User: How does a nanobody hold on to a site where helices and loops put acidic, basic and hydrophobic side chains close together? The target is the pentacotripeptide-repeat region of a PRORP domain-containing protein from Amygdaloideae.

Target sequence: MKLLRSSSNPWRGYAISRVFGALFYSTEVLPSSSSPPFELLHSRIWQIRNPRDSILPVLRQWRVEGGDVKQPELQGFIKRLRGYRRYCHALQISEWMSDEMKHVLRPGDIAVRLDLTSKVHGLEEAERYFDSIPESLKVVPVYGALLYCYAKHNCLEKAESVFEKMKELGFLKVPLCYNTMLNLYSQMGKHGKPLRM

Starting nanobody: QVQLVESGGGLVQAGGSLRLSCAASGSISGIVAMGWYRQAPGKERELVAAITSDGTTNYADSVKGRFTISRDNAKNTVYLQMNSLKPEDTAVYYCNFVTLGERGRRTVLVEYWGKGTPVTVSS

The two are predicted to dock like this:
Amino acid sequence: MKLLRSSSNPWRGYAISRVFGALFYSTEVLPSSSSPPFELLHSRIWQIRNPRDSILPVLRQWRVEGGDVKQPELQGFIKRLRGYRRYCHALQISEWMSDEMKHVLRPGDIAVRLDLTSKVHGLEEAERYFDSIPESLKVVPVYGALLYCYAKHNCLEKAESVFEKMKELGFLKVPLCYNTMLNLYSQMGKHGKPLRM
Amino acid sequence: QVQLVESGGGLVQAGGSLRLSCAASGSISGIVAMGWYRQAPGKERELVAAITSDGTTNYADSVKGRFTISRDNAKNTVYLQMNSLKPEDTAVYYCNFVTLGERGRRTVLVEYWGKGTPVTVSS
Repeated sequence: MKLLRSSSNPWRGYAISRVFGALFYSTEVLPSSSSPPFELLHSRIWQIRNPRDSILPVLRQWRVEGGDVKQPELQGFIKRLRGYRRYCHALQISEWMSDEMKHVLRPGDIAVRLDLTSKVHGLEEAERYFDSIPESLKVVPVYGALLYCYAKHNCLEKAESVFEKMKELGFLKVPLCYNTMLNLYSQMGKHGKPLRM
Repeated sequence: QVQLVESGGGLVQAGGSLRLSCAASGSISGIVAMGWYRQAPGKERELVAAITSDGTTNYADSVKGRFTISRDNAKNTVYLQMNSLKPEDTAVYYCNFVTLGERGRRTVLVEYWGKGTPVTVSS
């Protein structure tokens, strides 16, 4: 078994993850809010030095102080935390966004939570989360995230099953899913697995 | 209690059109997605079309290019325009809303279903 970040493959893990991020979110950057309120919250979040410390007290205190934080800003924090591999903190914000702020999650948000769940809690918990999603919300980004999770964990049989399901649903319109499977086959040393186009 | 009320079904000749609508009766908030499923006799229910709160649409391959889903957020209503109907489209059509709900402190996704509206496409 090969870890994505330690693989002899060039940048497949990080590059694929960033491409998934672009596919599953609009290309929103961190909000260019007025400096003092937003930059202060950003600073407090980044000052958390111990990965075991929860980010949630920082967010709750910000609200007590009368600060506001909107869904695009939270999505920006999640994206940035993922870039620094602070997955536990990113997942905390994702859950806080729905559980406490009551924001309506978009398919991209669901896809990101699925990916984060797999990274923080493992594949079995990510599978349970995926199974809880109504079929009307299992669109391209959500299936793409599941495929990526199986590929990252070298679960060839499950990755192939998801890929065939995406083909059945007409979801294979972009090269990312094919590249994910090609990379998985390369890591497992298998040759000649055809991809249907 | 929220009930989904479908309308617009019926009998139509092949090549014809129908427009289904589905509105929520009662107060509903936190809608994440709206959609249409169908179930032909002896077959499993399948997703036909869905539209998410951000406007993203998803269609079964068998209906792409012929069916169009749309919504009116002010009325909490979802529509399905069905053109170029085929006998294979004959089914009971169910509308579906997905909302945010709560289980303890956690937010969960809750589904609401209509009772269904029959659509028959004669050859």

Reply: It has to cover nonpolar surface while leaving polar groups with either a partner or access to water. All structures and binding outcomes discussed here come from computation, not measurement. Numbering is sequential along each chain and follows no antibody scheme.

At the start, the binder's CDR3 reaches from target Ser98 and Asp99 to Pro134 and Leu137. CDR1 meets target Val104 and Leu137, while CDR2 and the framework share target Ser136. Each round edits the best design so far, called the template.

User: What does binder Glu102 to Leu do? This CDR3 glutamate forms a salt bridge with target Lys102.

Reply: The edit is predicted to improve binding, and it enters the template. Leucine only grazes target Lys102. Elsewhere, binder Ser53 gains a hydrogen bond to the backbone of target Leu105, and binder Leu109 reaches target Ile133. Binder Leu100 loses target Val104, and binder Thr107 loses its bond to the target Ser98 backbone. The benefit may come from the loops settling differently, since leucine itself touches so little.

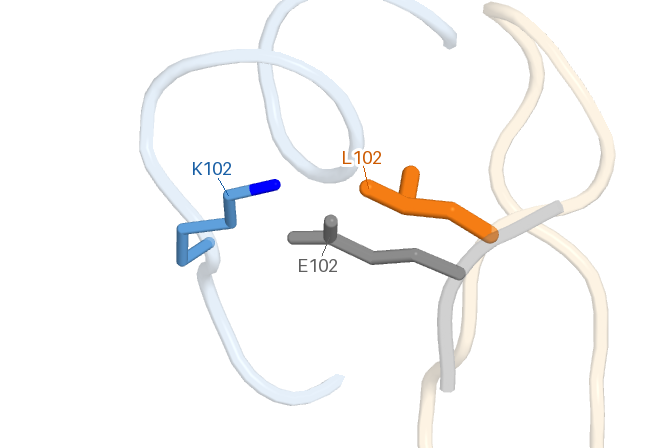
Binder Glu102 to Leu beside target Lys102, with the old side chain gray, the new one orange and the target's residues blue. Dashes in these pictures mark polar contacts in a single prediction; some don't hold up in repeat predictions, and the text doesn't count them.

User: What about Glu111 to Gln, at a CDR3 position that rests against target Pro134?

Reply: It ranks far worse, so the template keeps glutamate. The variant cannot be placed reliably on the target. Glutamine removes the charge with little change in size, but Glu111 has no modelled salt bridge to the target, so the contacts do not explain the drop.

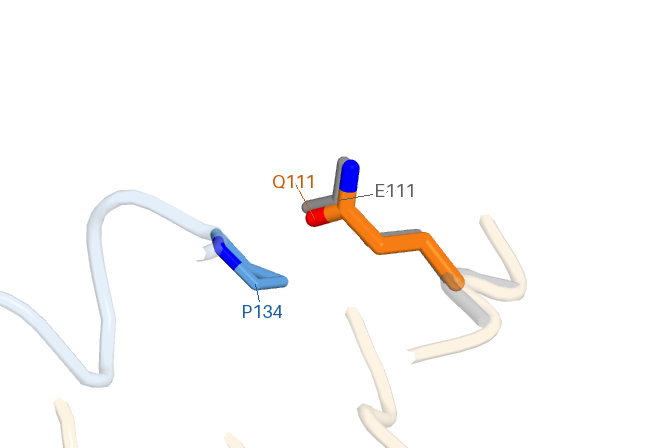
Binder Glu111 to Gln near target Pro134, with the variant laid onto the earlier design's pose.

User: Arg106 in the binder's CDR3 now only brushes target Asp99. How does Arg106 to Ile fare?

Reply: Affinity is expected to fall sharply, and arginine stays. No dependable binding arrangement emerges. A positive charge may matter near this acidic part of the target even without close contact, or the branched isoleucine may distort the loop.

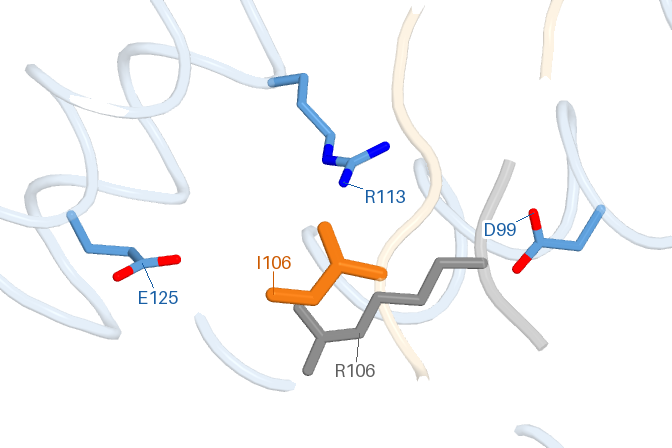
Binder Arg106 to Ile, with target Asp99, Arg113 and Glu125.

User: And binder Val98 to Ala? That CDR3 valine touches target Pro134 and Leu137.

Reply: This is predicted to impair binding severely and is not kept. The nanobody's position becomes uncertain. Alanine is smaller, so it probably leaves a gap against these nonpolar target residues.

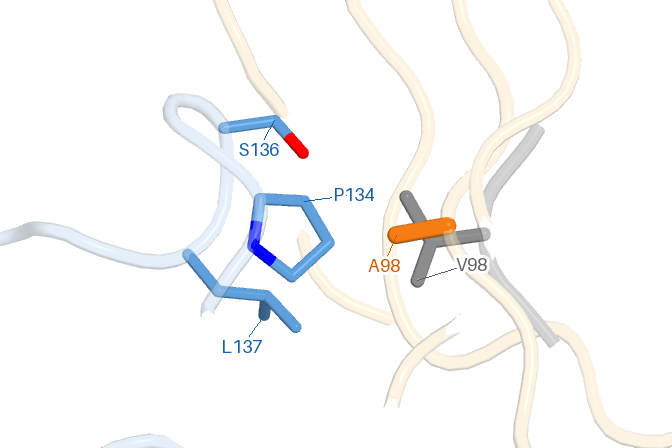
Binder Val98 to Ala, with target Pro134, Ser136 and Leu137.

User: In CDR2, Thr52 lies against target Pro107. What happens with Thr52 to Asn?

Reply: The variant ranks far below the template, which is unchanged. Its contacts are too uncertain to read. Threonine offers a methyl group to the proline ring, and asparagine's polar amide is plausibly a poor substitute.

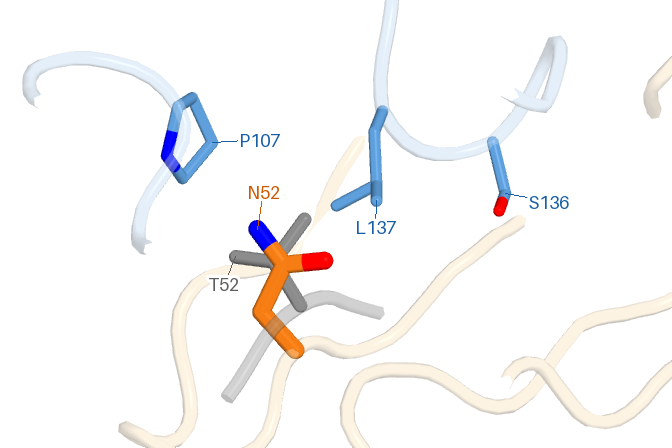
Binder Thr52 to Asn, with target Pro107, Ser136 and Leu137.

User: Leu109 in CDR3 contacts target Ile133, Pro134 and Leu137. What does Leu109 to Asn give?

Reply: A large reduction in expected affinity, so leucine remains. There is no well-defined complex. The two side chains are similar in size, which suggests that the trouble is putting an amide against a hydrophobic patch, where it would shed water for little return.

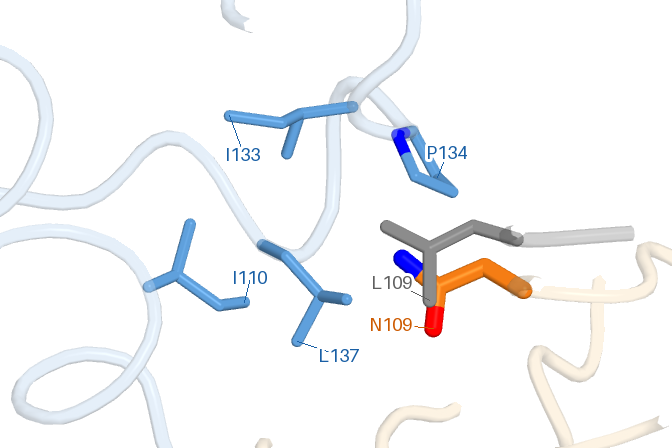
Binder Leu109 to Asn, with target Ile110, Ile133, Pro134 and Leu137.

User: Suppose the edit is binder Glu111 to Asn, at the contact with target Pro134?

Reply: Binding is predicted to be greatly impaired, and the edit is dropped. As with glutamine, the nanobody finds no clear placement. Both amides remove a negative charge, so this template may depend on it in some indirect way.

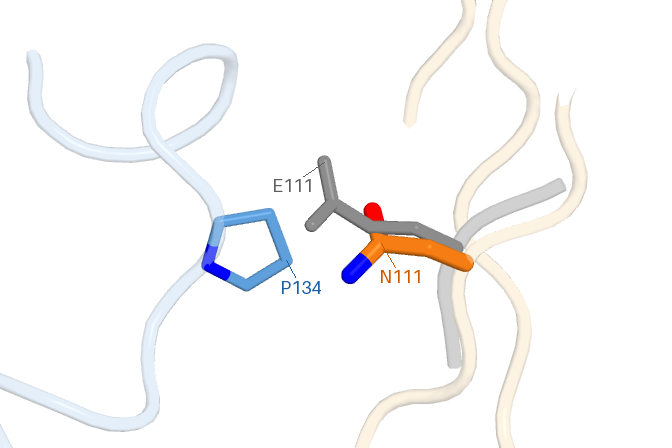
Binder Glu111 to Asn beside target Pro134.

User: How about binder Val98 to Met, where valine meets target Pro134 and Leu137?

Reply: It ranks far worse, leaving valine in place. The modelled complex is unreliable. With both a smaller and a longer side chain disfavored, the position seems to need valine's compact, branched shape.

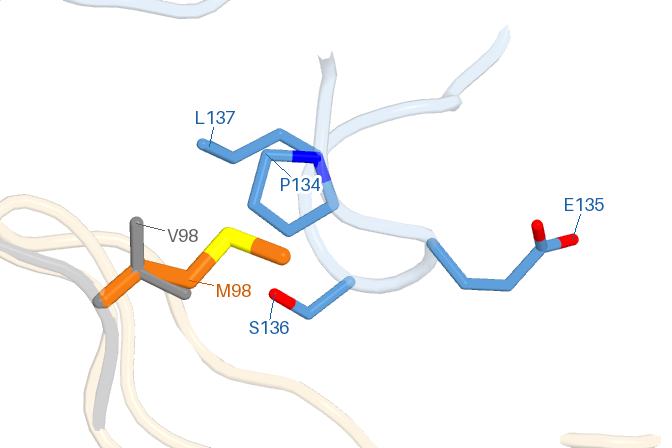
Binder Val98 to Met, overlaid on the earlier design's pose, with target Pro134, Glu135, Ser136 and Leu137.

User: Gly30 in CDR1 makes glancing contact with target Val104. What is the outcome of Gly30 to Phe?

Reply: The edit is expected to reduce affinity greatly, so the template retains glycine. No trustworthy arrangement shows where the ring goes. This template may have trouble accommodating the bulk or the loss of glycine's flexibility.

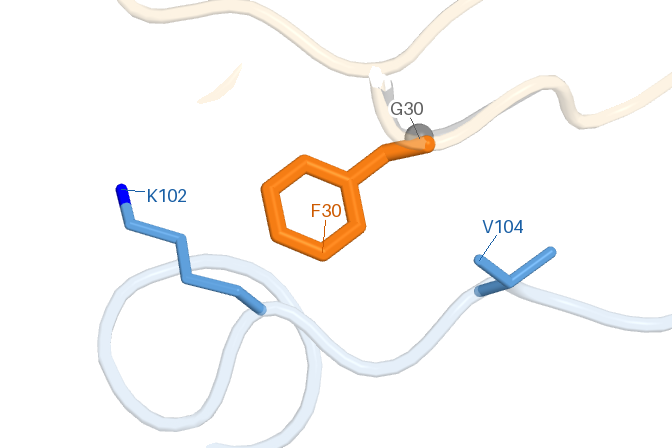
Binder Gly30 to Phe, superimposed on the earlier design's pose, with target Lys102 and Val104.

User: Leu100 in CDR3 sits against target Leu105. What does Leu100 to Gln do?

Reply: It is predicted to improve binding greatly, and Gln100 joins Leu102 in the template. Glutamine keeps the contact with target Leu105 and adds hydrogen bonds to the backbone of target His103 and Leu105. Binder Leu102 now meets target Asp99, while binder Leu109 loses target Ile133 and Leu137.

The likely reason is that this target loop exposes backbone groups that leucine cannot pair with. Glutamine's amide can both donate and accept hydrogen bonds, and its carbon stem still provides some packing.

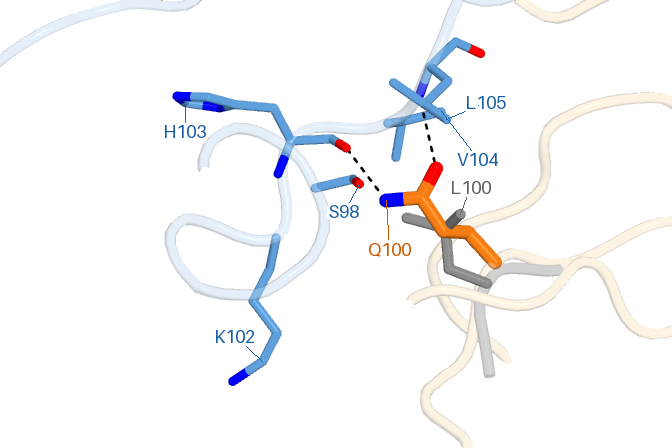
Binder Leu100 to Gln, with target Ser98, Lys102, His103, Val104 and Leu105.

User: With binder Leu102 touching target Asp99, what follows from Leu102 to Pro?

Reply: The ranking is about the same, and the template keeps leucine. Proline makes no consistent contact with the target. Binder Gln100 gains target Val104, and binder Thr107 gains packing against target Asp99 but loses a hydrogen bond to target Ser98. Leucine's own contact seems dispensable, so the earlier gain here may owe more to removing glutamate.

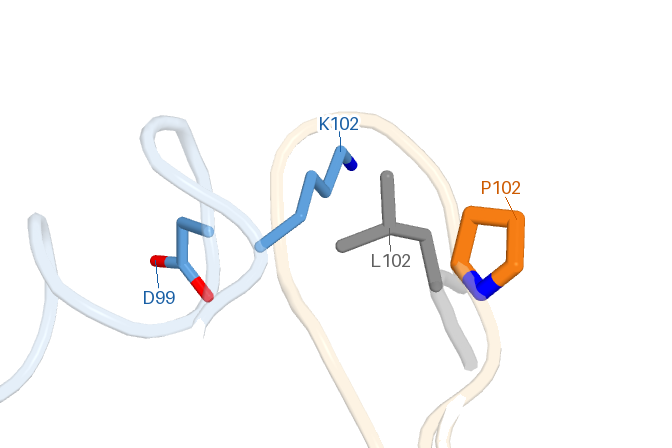
Binder Leu102 to Pro, with target Asp99 and Lys102.

User: Binder Leu109 now touches only target Pro134. How does Leu109 to Phe compare?

Reply: It is expected to enhance affinity and is carried forward. The ring contacts target Leu105, Ile110, Ile133, Pro134 and Leu137. Binder Gln100 also picks up target Val104, while binder Leu102 leaves target Asp99. The larger nonpolar side chain probably fills this hydrophobic patch more completely, bridging residues from separate stretches of the target chain.

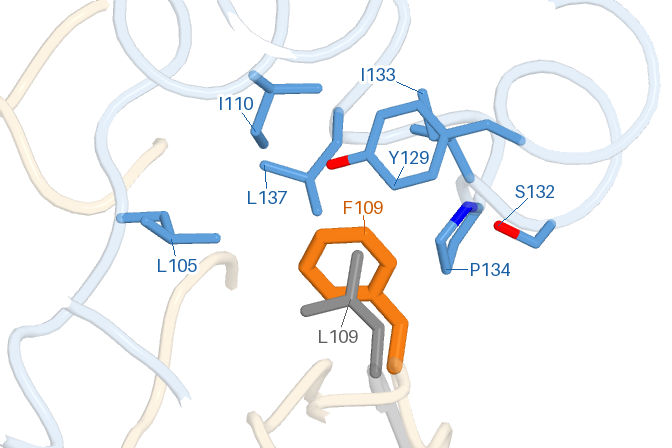
Binder Leu109 to Phe, with target Leu105, Ile110, Tyr129, Ser132, Ile133, Pro134 and Leu137.

User: In this template, binder Arg106 forms salt bridges with target Glu95 and Asp99. What about Arg106 to Lys?

Reply: Predicted binding is essentially unchanged, and arginine is retained. Lysine only skims target Asp99, so those particular salt bridges appear unnecessary. Together with the isoleucine round on an earlier template, this suggests that a flexible, positive side chain matters more than exact pairing.

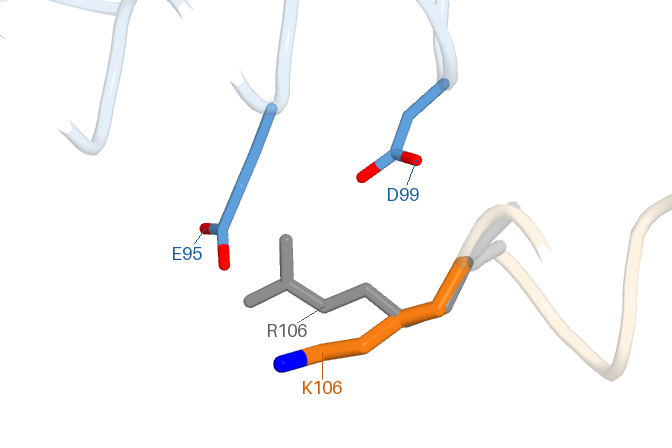
Binder Arg106 to Lys, with target Glu95 and Asp99.

User: Ala50 in CDR2 rests on target Ser136. What comes of Ala50 to Leu?

Reply: That variant ranks far worse and is set aside. Leucine still touches target Ser136, but the surrounding interface shifts. Binder Ala33 loses target Leu137, binder Leu47 loses target Glu135, and binder Ser53 loses its hydrogen bond to the target Leu105 backbone. New contacts, including a salt bridge from binder Asp61 to target Lys173, evidently do not compensate. The extra bulk probably wedges apart surfaces that fit closely around alanine.

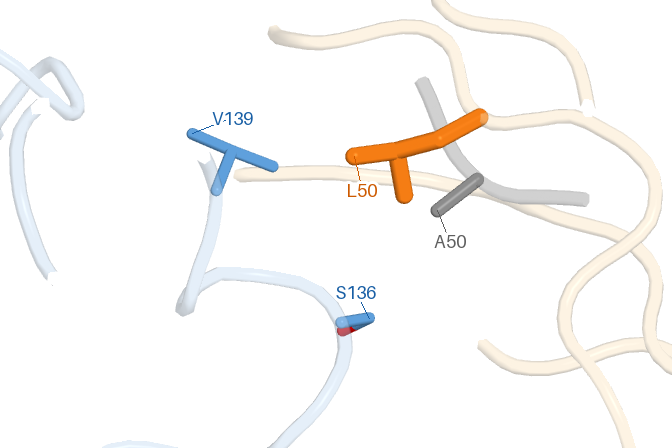
Binder Ala50 to Leu, with target Ser136 and Val139.

User: Binder Glu111 still lies against target Pro134. What does Glu111 to Gln do on the present template?

Reply: Expected affinity hardly moves, and glutamate stays. Glutamine preserves the contact with target Pro134. The same edit is very costly on the earlier template, so the charge is not a fixed requirement. Perhaps the interface with binder Gln100 and Phe109 better withstands a small disturbance, though this round cannot separate their roles.

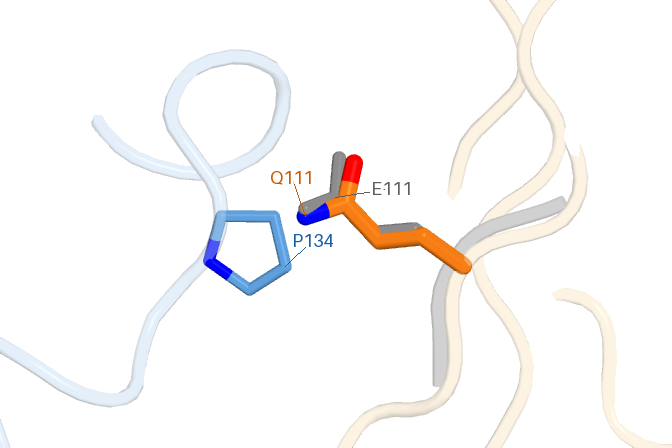
Binder Glu111 to Gln next to target Pro134.

User: What about binder Phe109 to Ser, where the ring meets target Leu105, Ile110, Ile133, Pro134 and Leu137?

Reply: Serine is predicted to impair binding greatly, so phenylalanine stays in the template. The nanobody no longer takes up a definite position on the target. A small, polar side chain probably leaves the hydrophobic patch uncovered, which agrees with asparagine's poor showing at the same position.

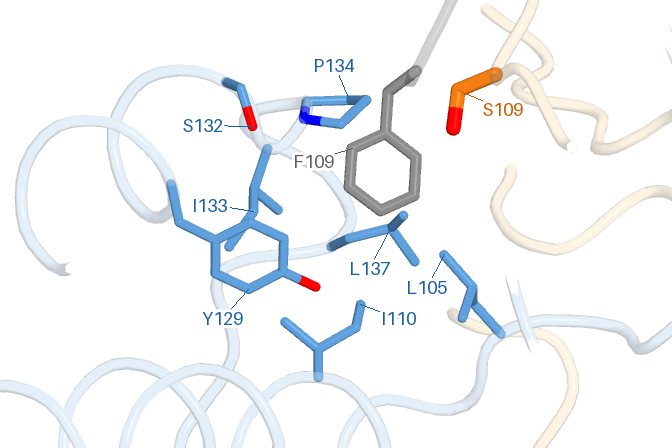
Binder Phe109 to Ser, with target Leu105, Ile110, Tyr129, Ser132, Ile133, Pro134 and Leu137.

User: And binder Gly30 to Phe on this template, where glycine just grazes target Val104?

Reply: It ranks about level with the template and is not adopted. The ring lies against target Lys102 and Val104, so it can be accommodated here, but the added contact brings no predicted gain. Its earlier penalty apparently depends on the rest of the binder.

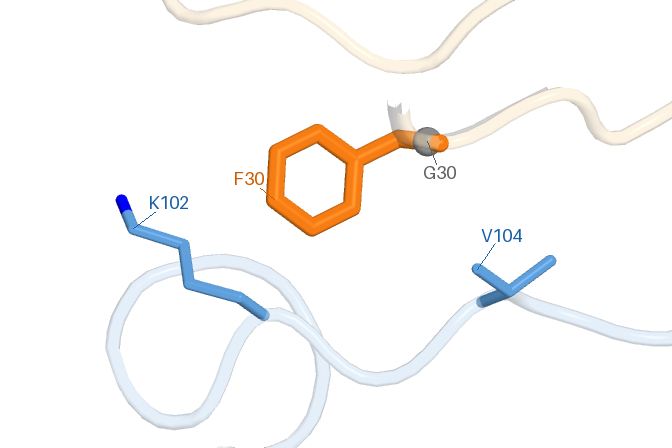
Binder Gly30 to Phe, with target Lys102 and Val104.

User: Which design ranks best overall?

Reply: The template carrying Glu102 to Leu, Leu100 to Gln and Leu109 to Phe, all in CDR3. It ranks far better than the starting nanobody, and its interface is predicted with confidence.

Final nanobody: QVQLVESGGGLVQAGGSLRLSCAASGSISGIVAMGWYRQAPGKERELVAAITSDGTTNYADSVKGRFTISRDNAKNTVYLQMNSLKPEDTAVYYCNFVTQGLRGRRTVFVEYWGKGTPVTVSS

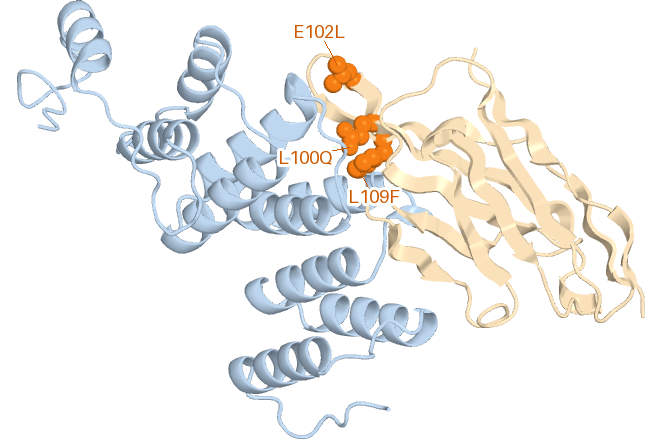
The whole final complex, with the target pale blue, the binder pale orange and the side chains that differ from the start as orange spheres.

User: What does this target want from a binder?

Reply: The predictions favor a large hydrophobic side chain at binder position 109, covering target Leu105, Ile110, Ile133, Pro134 and Leu137, and a glutamine at 100 that hydrogen bonds to the backbone of target His103 and Leu105. Around these, they favor a close fit from compact binder residues: Val98 against target Pro134, Thr52 against target Pro107 and Ala50 against target Ser136. Binder position 106 appears to prefer a positive side chain near target Glu95 and Asp99, with arginine and lysine about equal. At binder position 102, leucine ranks above glutamate despite the lost salt bridge, and proline does about as well as leucine.

They disfavor small or polar residues at binder position 109, shrinking or lengthening Val98, bulk at 50, asparagine at 52 and isoleucine at 106. Binder positions 30 and 111 depend on context: phenylalanine and glutamine, respectively, are tolerated only on the later template, and neither adds predicted affinity.